Computed variants of an antibody against a GIY-YIG domain-containing protein

The target is a GIY-YIG domain-containing protein from Candidatus Yanofskybacteria, with this sequence: MYFVYIIQYSETKQIYIGSTNNLRHRLIEHNSHNTKSTHRTSGEWSLRYAEIYIDKQNALDREYKLKYHGSAKQKLLKRIEKSLL

The starting design is an antibody Fv with a heavy chain (HC) and a light chain (LC), each numbered sequentially from its first residue: VH: QVQLVQSGGEVKKPGASVKVSCKASGYSPGEQVISWVRQAPGQGLEWMGWIELERGLPKYAQKVQGRVSMTIDTHTSTANMELRSLRSDDTAVYYCAKPAVINDQYGWYIDEFVWGQGTTVTVSS VL: DVVMTQSPLSLPVTLGQPASISCRSSQSVLQGDAYSALSWFQQRPGQSPRRLIYKGSTRDSGVPDRFSGSGSGTDFTLKISRVEAEDVGVYYCMQNYDVPLTFGGGTKVEIK

Modelled complex:
């Protein structure tokens, strides 16, 4: 099972779009204090949205569309605006 | 500072293939992509496609779909573009470029946009 | 695909005078009512392109303030307030709202 997800950083409200087969683990990686990040603020990444796909390629194609196709991204962000910080 | 160094110019006959390499060095934040853009003599810029560095997944412009292959060696940070079945109208300067993609709550933008020096490919019969 | 249309194709200017270049997109490239996915590039003779403006109006690092970008949605303008000899070259707009990335046809700026 594959997840296409949107996380958002509490301090800057920056979003990140990704895909994974293990969403819990991936969120921990994003929030790791000891990641390779040069992170200087005390913000936290939180999950705002996720889609589930059985097929890996369907998830990859959707992730790509959300990253690089403004109309698809804008429609989704509008639909979930109450879930965003 | 990101720098992109491309392989040298080439002269080819119609029907042949060409492979242009692009070595990236330096640090860049955000999603890492190598884009290929060509420019025929006296003409404008034409996007050919790009490849995500981390996953090695290319996307091609429709005009060159089927004739182009883009690959990346993440160990050496070297991208390659191969164009097959060359025609005289493929004569151009081929650029690699590295847009640093950042997503935010509004959309996505390009933080840095660095260009290689260009590689001249001449296709003559 | 988003089609980018530039005008004029050729722009002869007098040193020290302003120059204005127009770019129109076939659909809106405005993102979240915040900024446009629109960049301007300069290509001097014999050189690779260099970005001047991104997000519609944000000047890239090291770009002189005589360059400014304006517009929104579908209509964009690059202005050079006082043209210098080093500004000779071809200028391109580019959108990054949707892949494929697409460029305008270019505007050649030259000194009369």
């Amino acid at each position: 099972m594959y997840f296409v997800y949107i996380i958002q950083y509490s301090e800057t409200k920056q979003i990140y779009i990704g895909s994974t087969n293990n969403l819990r683990h991936r969120l921990i990686e994003h929030n790791s204090h000891n990641t390779k990040s040069t992170h200087r603020t005390s913000g936290e990444w939180s999950l705002r949205y996720a889609e589930i796909y059985i097929d890996k390629q369907n998830a990859l194609d959707r992730e790509y569309k959300l990253k690089y196709h403004g109309s698809a991204k804008q429609k989704l962000l509008k639909r979930i605006e109450k879930s965003l910080l | 500072q990101v720098q992109l160094v491309q392989s040298g110019g080439e002269v080819k006959k119609p029907g042949a293939s060409v492979k242009v390499s692009c070595k990236a060095s330096g640090y860049s934040p955000g999603e890492q992509v190598i884009s290929w853009v060509r420019q025929a003599p006296g003409q404008g810029l034409e996007w050919m496609g790009w490849i995500e560095l981390e996953r090695g997944l290319p996307k091609y412009a429709q005009k060159v779909q089927g004739r182009v292959s883009m690959t990346i060696d993440t160990h050496t940070s070297t991208a390659n573009m191969e164009l097959r079945s060359l025609r005289s109208d493929d004569t151009a300067v081929y650029y690699c470029a590295k847009p640093a993609v950042i997503n935010d709550q509004y959309g996505w933008y390009i933080d840095e946009f660095v260009w290689g020096q260009g590689t001249t490919v001449t296709v003559s019969s | 695909d988003v089609v980018m249309t530039q005008s004029p194709l050729s722009l002869p200017v007098t040193l020290g005078q302003p120059a204005s270049i127009s770019c129109r997109s076939s659909q809106s490239v405005l993102q979240g009512d915040a900024y446009s996915a629109l960049s301007w590039f300069q290509q001097r003779p014999g050189q690779s392109p260099r970005r001047l403006i991104y997000k519609g109006s944000t000047r890239d690092s090291g770009v002189p303030d005589r360059f400014s970008g304006s517009g929104s949605g579908t209509d964009f303008t690059l202005k050079i307030s006082r043209v210098e000899a080093e500004d000779v070259g071809v200028y391109y707009c580019m959108q990054n709202y949707d892949v494929p990335l697409t460029f305008g046809g270019g505007t050649k700026v030259e000194i009369k």

Every structure and every binding outcome described here was computed, not measured in a laboratory.

The first variant carried the substitution G32N in CDR-L1 of LC. It was predicted to be harmless, with affinity about level, and the working design stayed as it was. G32 had made a backbone H-bond to target Q74. N32 packed against Q74 instead, and LC Y97 gained an H-bond to the same residue, while two backbone H-bonds from CDR-H3 were lost. The new contacts may simply have offset the old ones.

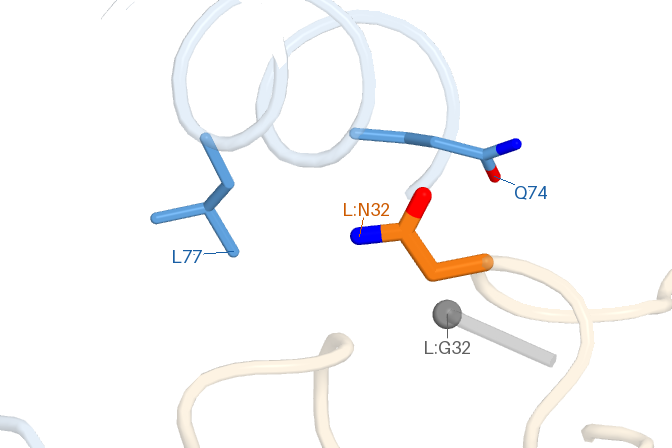
Close-up of G32N in LC with target Q74 and L77; the old side chain is gray, the new one orange and the target's residues blue. Throughout, dashed lines are the polar contacts of just the one model drawn; a bond that most other predictions lack is treated as absent in the text.

Next came two substitutions in HC, W50Y in CDR-H2 and V101L in CDR-H3. Together they were less likely to bind, by the model, and were not kept. W50 had packed on target Y68 and formed an H-bond to target Y64; Y50 kept only the packing. L101 still packed on Y68, as V101 had. Losing the Y64 bond may have mattered, but the pair cannot be separated.

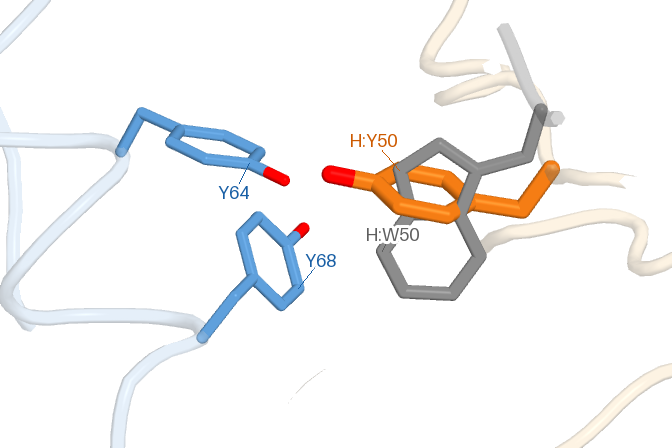
Close-up of W50Y in HC with target Y64 and Y68.

Another variant paired E31F in CDR-H1 with Y106H in CDR-H3, both in HC. The predicted loss was large, and the working design was unchanged. E31 had formed a salt bridge with target K67, and the backbone of Y106 an H-bond to target Q74. The model found no dependable pose for the variant, so its new contacts cannot be read. Phenylalanine has no charge to offer K67, which may be part of the cause.

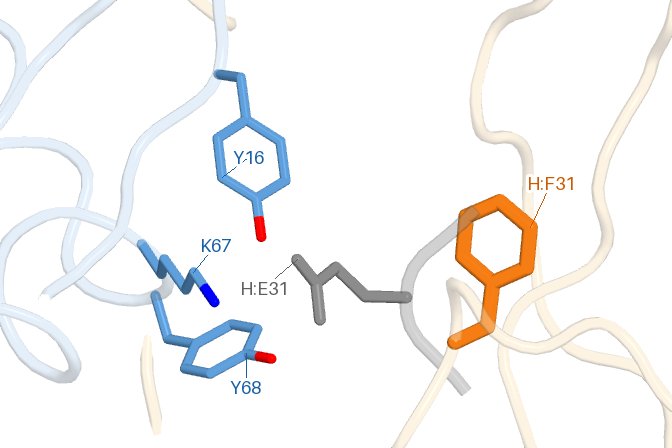
Close-up of E31F in HC, laid onto the earlier design's pose, with target Y16, K67 and Y68.

G107K, in CDR-H3 of HC, was tried alone. Predicted affinity fell sharply, and the substitution was dropped. G107 had lain close to the target, its backbone forming an H-bond to target K73. With lysine there, the model gave no trustworthy pose. A likely reason is size: glycine has no side chain, and a long one may not fit.

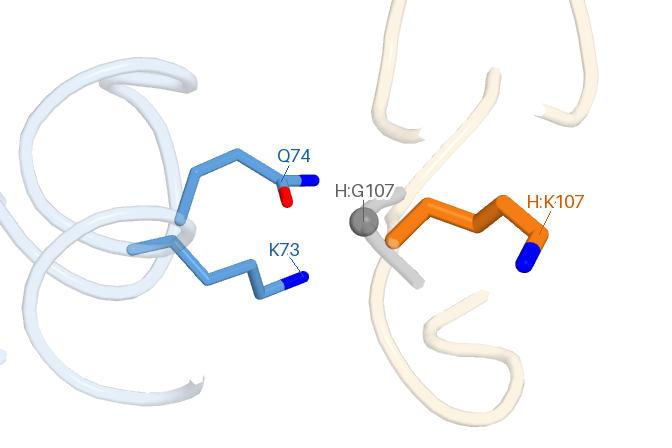
Close-up of G107K in HC with target K73 and Q74.

Two CDR-H2 substitutions in HC followed, W50Y and K59R. The pair was predicted to be harmful, so the working design stood. Y50 packed on target Y64 and Y68 but again lacked the H-bond to Y64 that W50 had made. R59 kept K59's packing on Y64 and added a salt bridge with target D61. That new bridge evidently did not make up for the rest, and since W50Y was in both losing pairs, it is a reasonable suspect, though never tested alone.

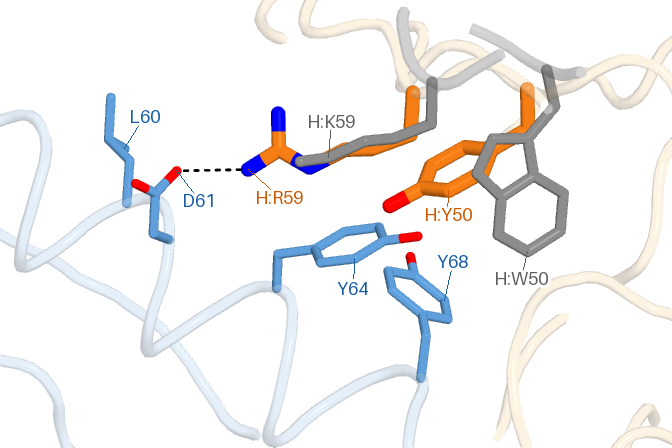
Close-up of W50Y and K59R in HC with target L60, D61, Y64 and Y68.

The substitution Q105S shortened a side chain in CDR-H3 of HC. It made no real difference to predicted affinity and was not carried forward. Q105 had packed on target K13; S105 gave that up and formed an H-bond to target Q8. One modest polar contact seems to have replaced another.

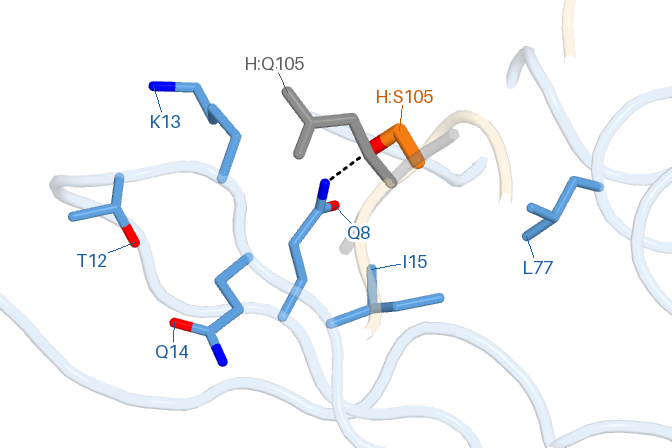
Close-up of Q105S in HC with target Q8, T12, K13, Q14, I15 and L77.

G32 of LC was then changed to threonine, G32T. This too was predicted to be neutral, and the glycine was retained. T32 hardly met target Q74, but the backbone of LC L30 and the residue Y97 both formed H-bonds to it, while HC Y106 lost its own. Neighboring residues could apparently cover for position 32, which fits the similar result for asparagine.

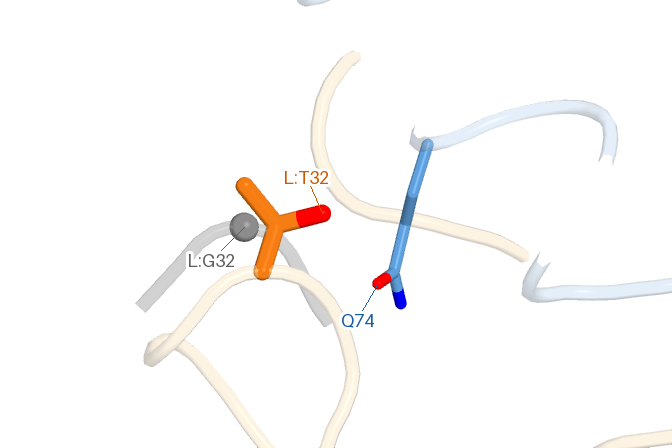
Close-up of G32T in LC with target Q74.

In CDR-L3 of LC, V99N put a polar side chain in place of a greasy one. The model ranked it level with the working design, which did not change. V99 had packed on target Y68 and paired with it backbone to backbone. N99 kept both contacts and added an H-bond to target Y64. The retained backbone pairing may explain why the swap was tolerated, although the extra bond brought no predicted gain.

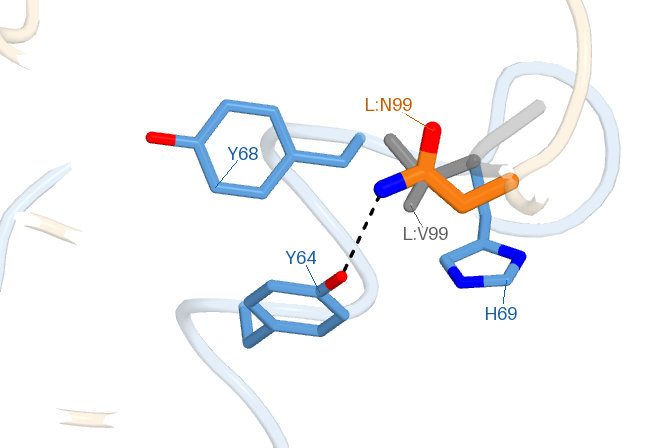
Close-up of V99N in LC with target Y64, Y68 and H69.

The next variant joined two CDR-H1 substitutions in HC, E31M and V33E. It was less likely to bind, by the model, and was set aside. E31's salt bridge with target K67 disappeared, and neither M31 nor E33 held any steady contact with the target. HC E54 also ended up near target E63, which has the same charge. The missing charge at position 31 is a plausible cause, but V33E could share the blame.

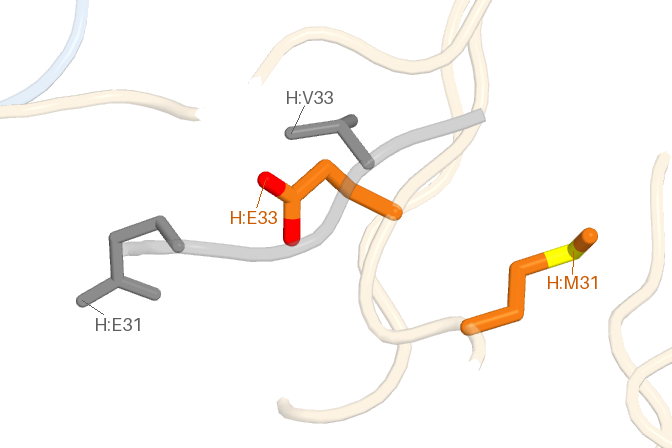
Close-up of E31M and V33E in HC, with the old binder laid onto the new pose.

G107D in CDR-H3 of HC was combined with V99K in CDR-L3 of LC. Predicted affinity dropped heavily, and neither substitution was kept. Again the model offered no pose firm enough to interpret. Before the change, the backbone of G107 had bonded to target K73, and V99 had paired with and packed on target Y68. Lysine alone had already failed at position 107 by prediction, so lack of room there is a fair guess, but V99K may have contributed.

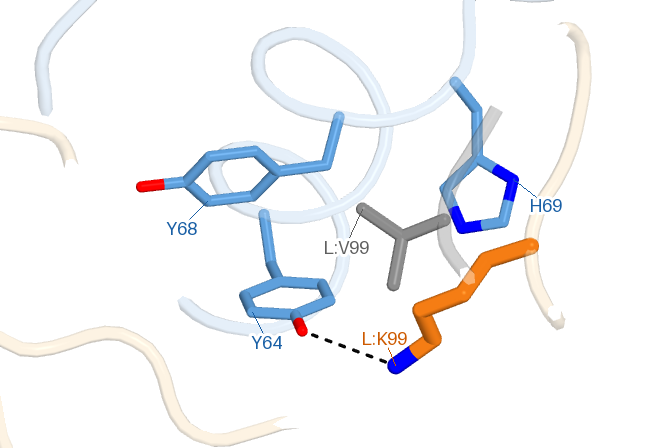
Close-up of V99K in LC with target Y64, Y68 and H69.

D104N in CDR-H3 of HC was tried together with Y97P in CDR-L3 of LC. The combination was predicted to be harmful, and the working design remained. Position 104 only grazed target I15 and K73, before and after. Y97 had packed on target G70 and S71, with its side chain also forming an H-bond to the backbone of S71. P97 kept only the backbone pairing with G70. Losing the aromatic ring may account for the drop.

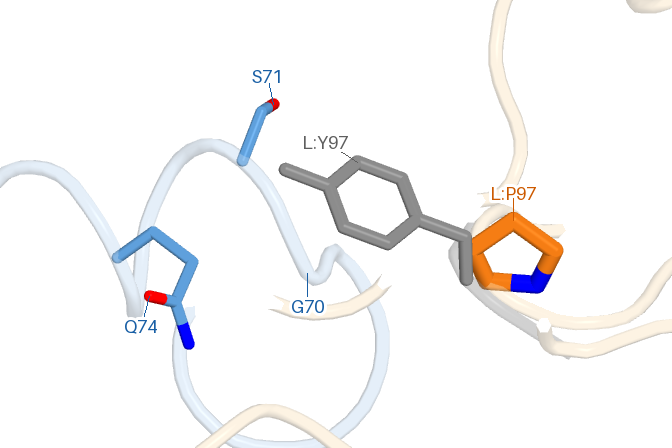
Close-up of Y97P in LC with target G70, S71 and Q74.

The same LC tyrosine was next replaced by phenylalanine, Y97F. This was predicted to be harmless, though not an improvement, so tyrosine stayed. F97 lost the H-bond to the backbone of S71 but kept its pairing with G70 and its packing on G70 and S71, and it also reached target Q74. Compared with proline, this suggests that the ring matters more than the hydroxyl.

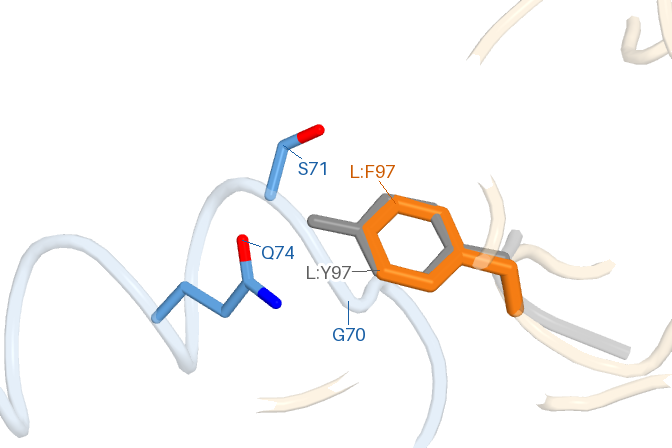
Close-up of Y97F in LC with target G70, S71 and Q74.

D104N in HC was then tested alone. Predicted affinity held steady, and the working design was not replaced. N104 brushed target Q14, I15 and L77 without firm contact, much as D104 had only brushed its neighbors. A residue so lightly engaged probably has little to lose. The result also makes Y97P the likelier source of the earlier drop.

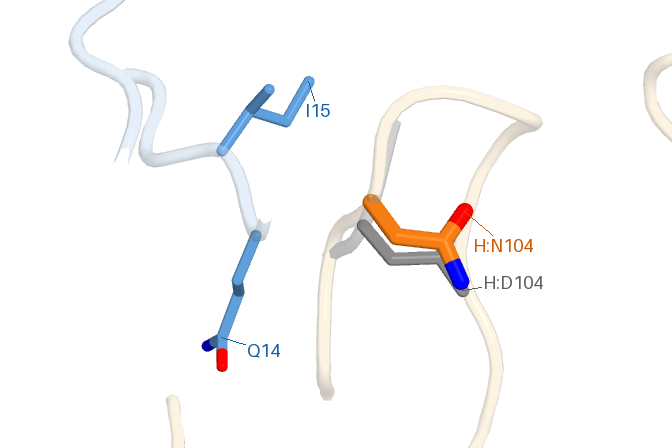
Close-up of D104N in HC with target Q14 and I15.

Another pair combined Q105I in CDR-H3 of HC with A37G in CDR-L1 of LC. The predicted gain was large, and this variant became the new working design. I105 packed on target K13 and L84 and paired with K13 backbone to backbone, where Q105 had only packed on K13. HC E54 also gained a salt bridge with target R26. Position 37 had no steady contact with the target before or after. A greasy side chain suits L84, so Q105I is the likelier contributor, though A37G was not tested separately.

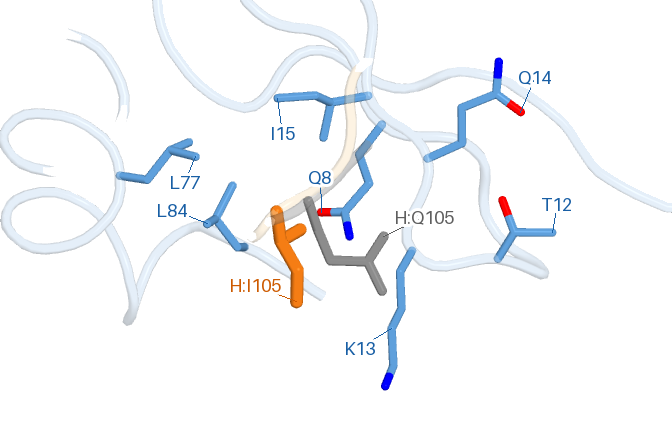
Close-up of Q105I in HC with target Q8, T12, K13, Q14, I15, L77 and L84.

On that new background, HC received K59E in CDR-H2 and D104M in CDR-H3. The variant was much less likely to bind, by the model, and the working design was kept. E59 still packed on target Y64 and added an H-bond to it, and the backbone of M104 bonded to target K73. Elsewhere, E54 lost its salt bridge with R26, and N103 its backbone pairing with target I15. Those losses may outweigh the local gains, but the contacts do not show which substitution was responsible.

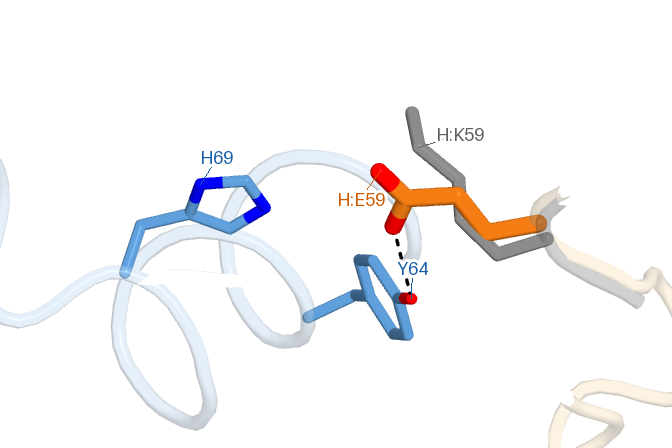
Close-up of K59E in HC, with the old binder laid onto the new pose, and target Y64 and H69.

N103Q lengthened a side chain in CDR-H3 of HC by one carbon. It was predicted to be helpful, a plain gain, and it was carried forward. N103 had paired with target I15 backbone to backbone, packed on it, and formed an H-bond to target K73. Q103 kept all of this and also packed on target K67, with its side chain forming an H-bond to K67's backbone. The extra length probably allowed the added reach.

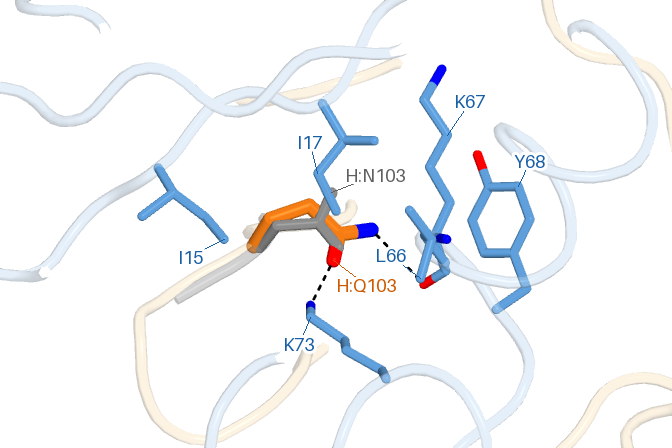
Close-up of N103Q in HC with target I15, I17, L66, K67, Y68 and K73.

E52L replaced a charged residue in CDR-H2 of HC with a greasy one. A loss was predicted, and E52 was retained. E52 had formed a salt bridge with target K67 and an H-bond to target Y68. L52 packed on target Y64 and Y68 but could make neither polar contact. Giving up a negative charge beside a lysine is the probable reason.

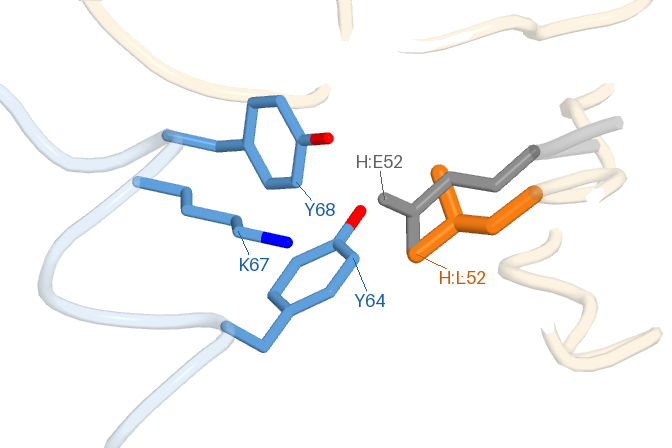
Close-up of E52L in HC with target Y64, K67 and Y68.

The last variant carried D98M in CDR-L3 of LC. It was predicted to bind less well, and the aspartate stayed. D98's side chain had formed an H-bond to the backbone of target G70. M98 packed on target H69 instead, and HC I105 lost its packing on L84. Methionine cannot replace the carboxylate's H-bond, which may explain the loss.

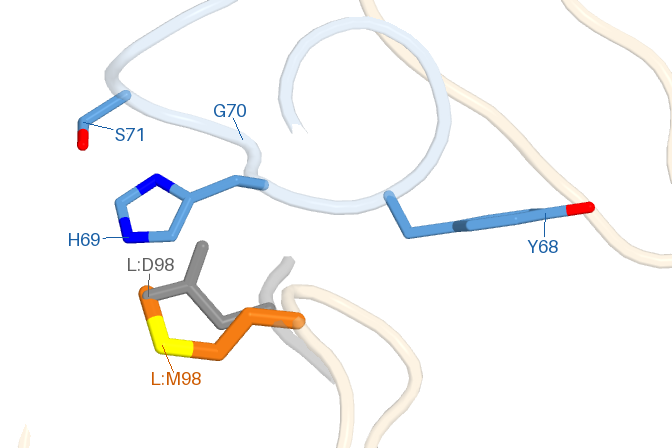
Close-up of D98M in LC with target Y68, H69, G70 and S71.

The best design by prediction therefore carries Q105I and N103Q in HC and A37G in LC, with a large predicted gain over the starting design: VH: QVQLVQSGGEVKKPGASVKVSCKASGYSPGEQVISWVRQAPGQGLEWMGWIELERGLPKYAQKVQGRVSMTIDTHTSTANMELRSLRSDDTAVYYCAKPAVIQDIYGWYIDEFVWGQGTTVTVSS VL: DVVMTQSPLSLPVTLGQPASISCRSSQSVLQGDAYSGLSWFQQRPGQSPRRLIYKGSTRDSGVPDRFSGSGSGTDFTLKISRVEAEDVGVYYCMQNYDVPLTFGGGTKVEIK

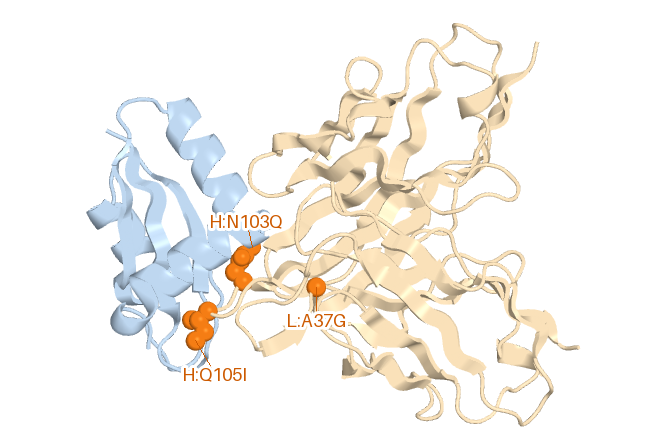
The whole final complex, with the target pale blue, the binder pale orange, and the side chains that differ from the start shown as orange spheres.

Taken together, the predictions favor a binder that answers this target's lysines with negative charge and its greasy or aromatic patches with matching side chains. In HC, E52 is best left acidic to meet target K67, and E31 probably is too, though it was only changed alongside other residues. Position 103 favors a long polar side chain that can reach K67 while still bonding to K73. Position 105 seems to favor a greasy residue against K13 and L84, with the small doubt left by A37G. W50 looks worth keeping for its contacts with Y64 and Y68, although it too was never changed alone.

In LC, position 97 favors an aromatic ring, and position 98 an aspartate that can bond to the backbone of G70. Positions 32 and 99 accepted the small or polar replacements tried alone, as did HC position 104, so they offer freedom but no demonstrated gain.

The clearest thing to avoid is lysine at HC G107, and aspartate there is also suspect. Proline at LC 97 and loss of the acidic groups at HC 52 and LC 98 are also disfavored. Extra contacts are not enough by themselves: several variants gained a bond or a salt bridge and were still predicted to bind no better, or worse.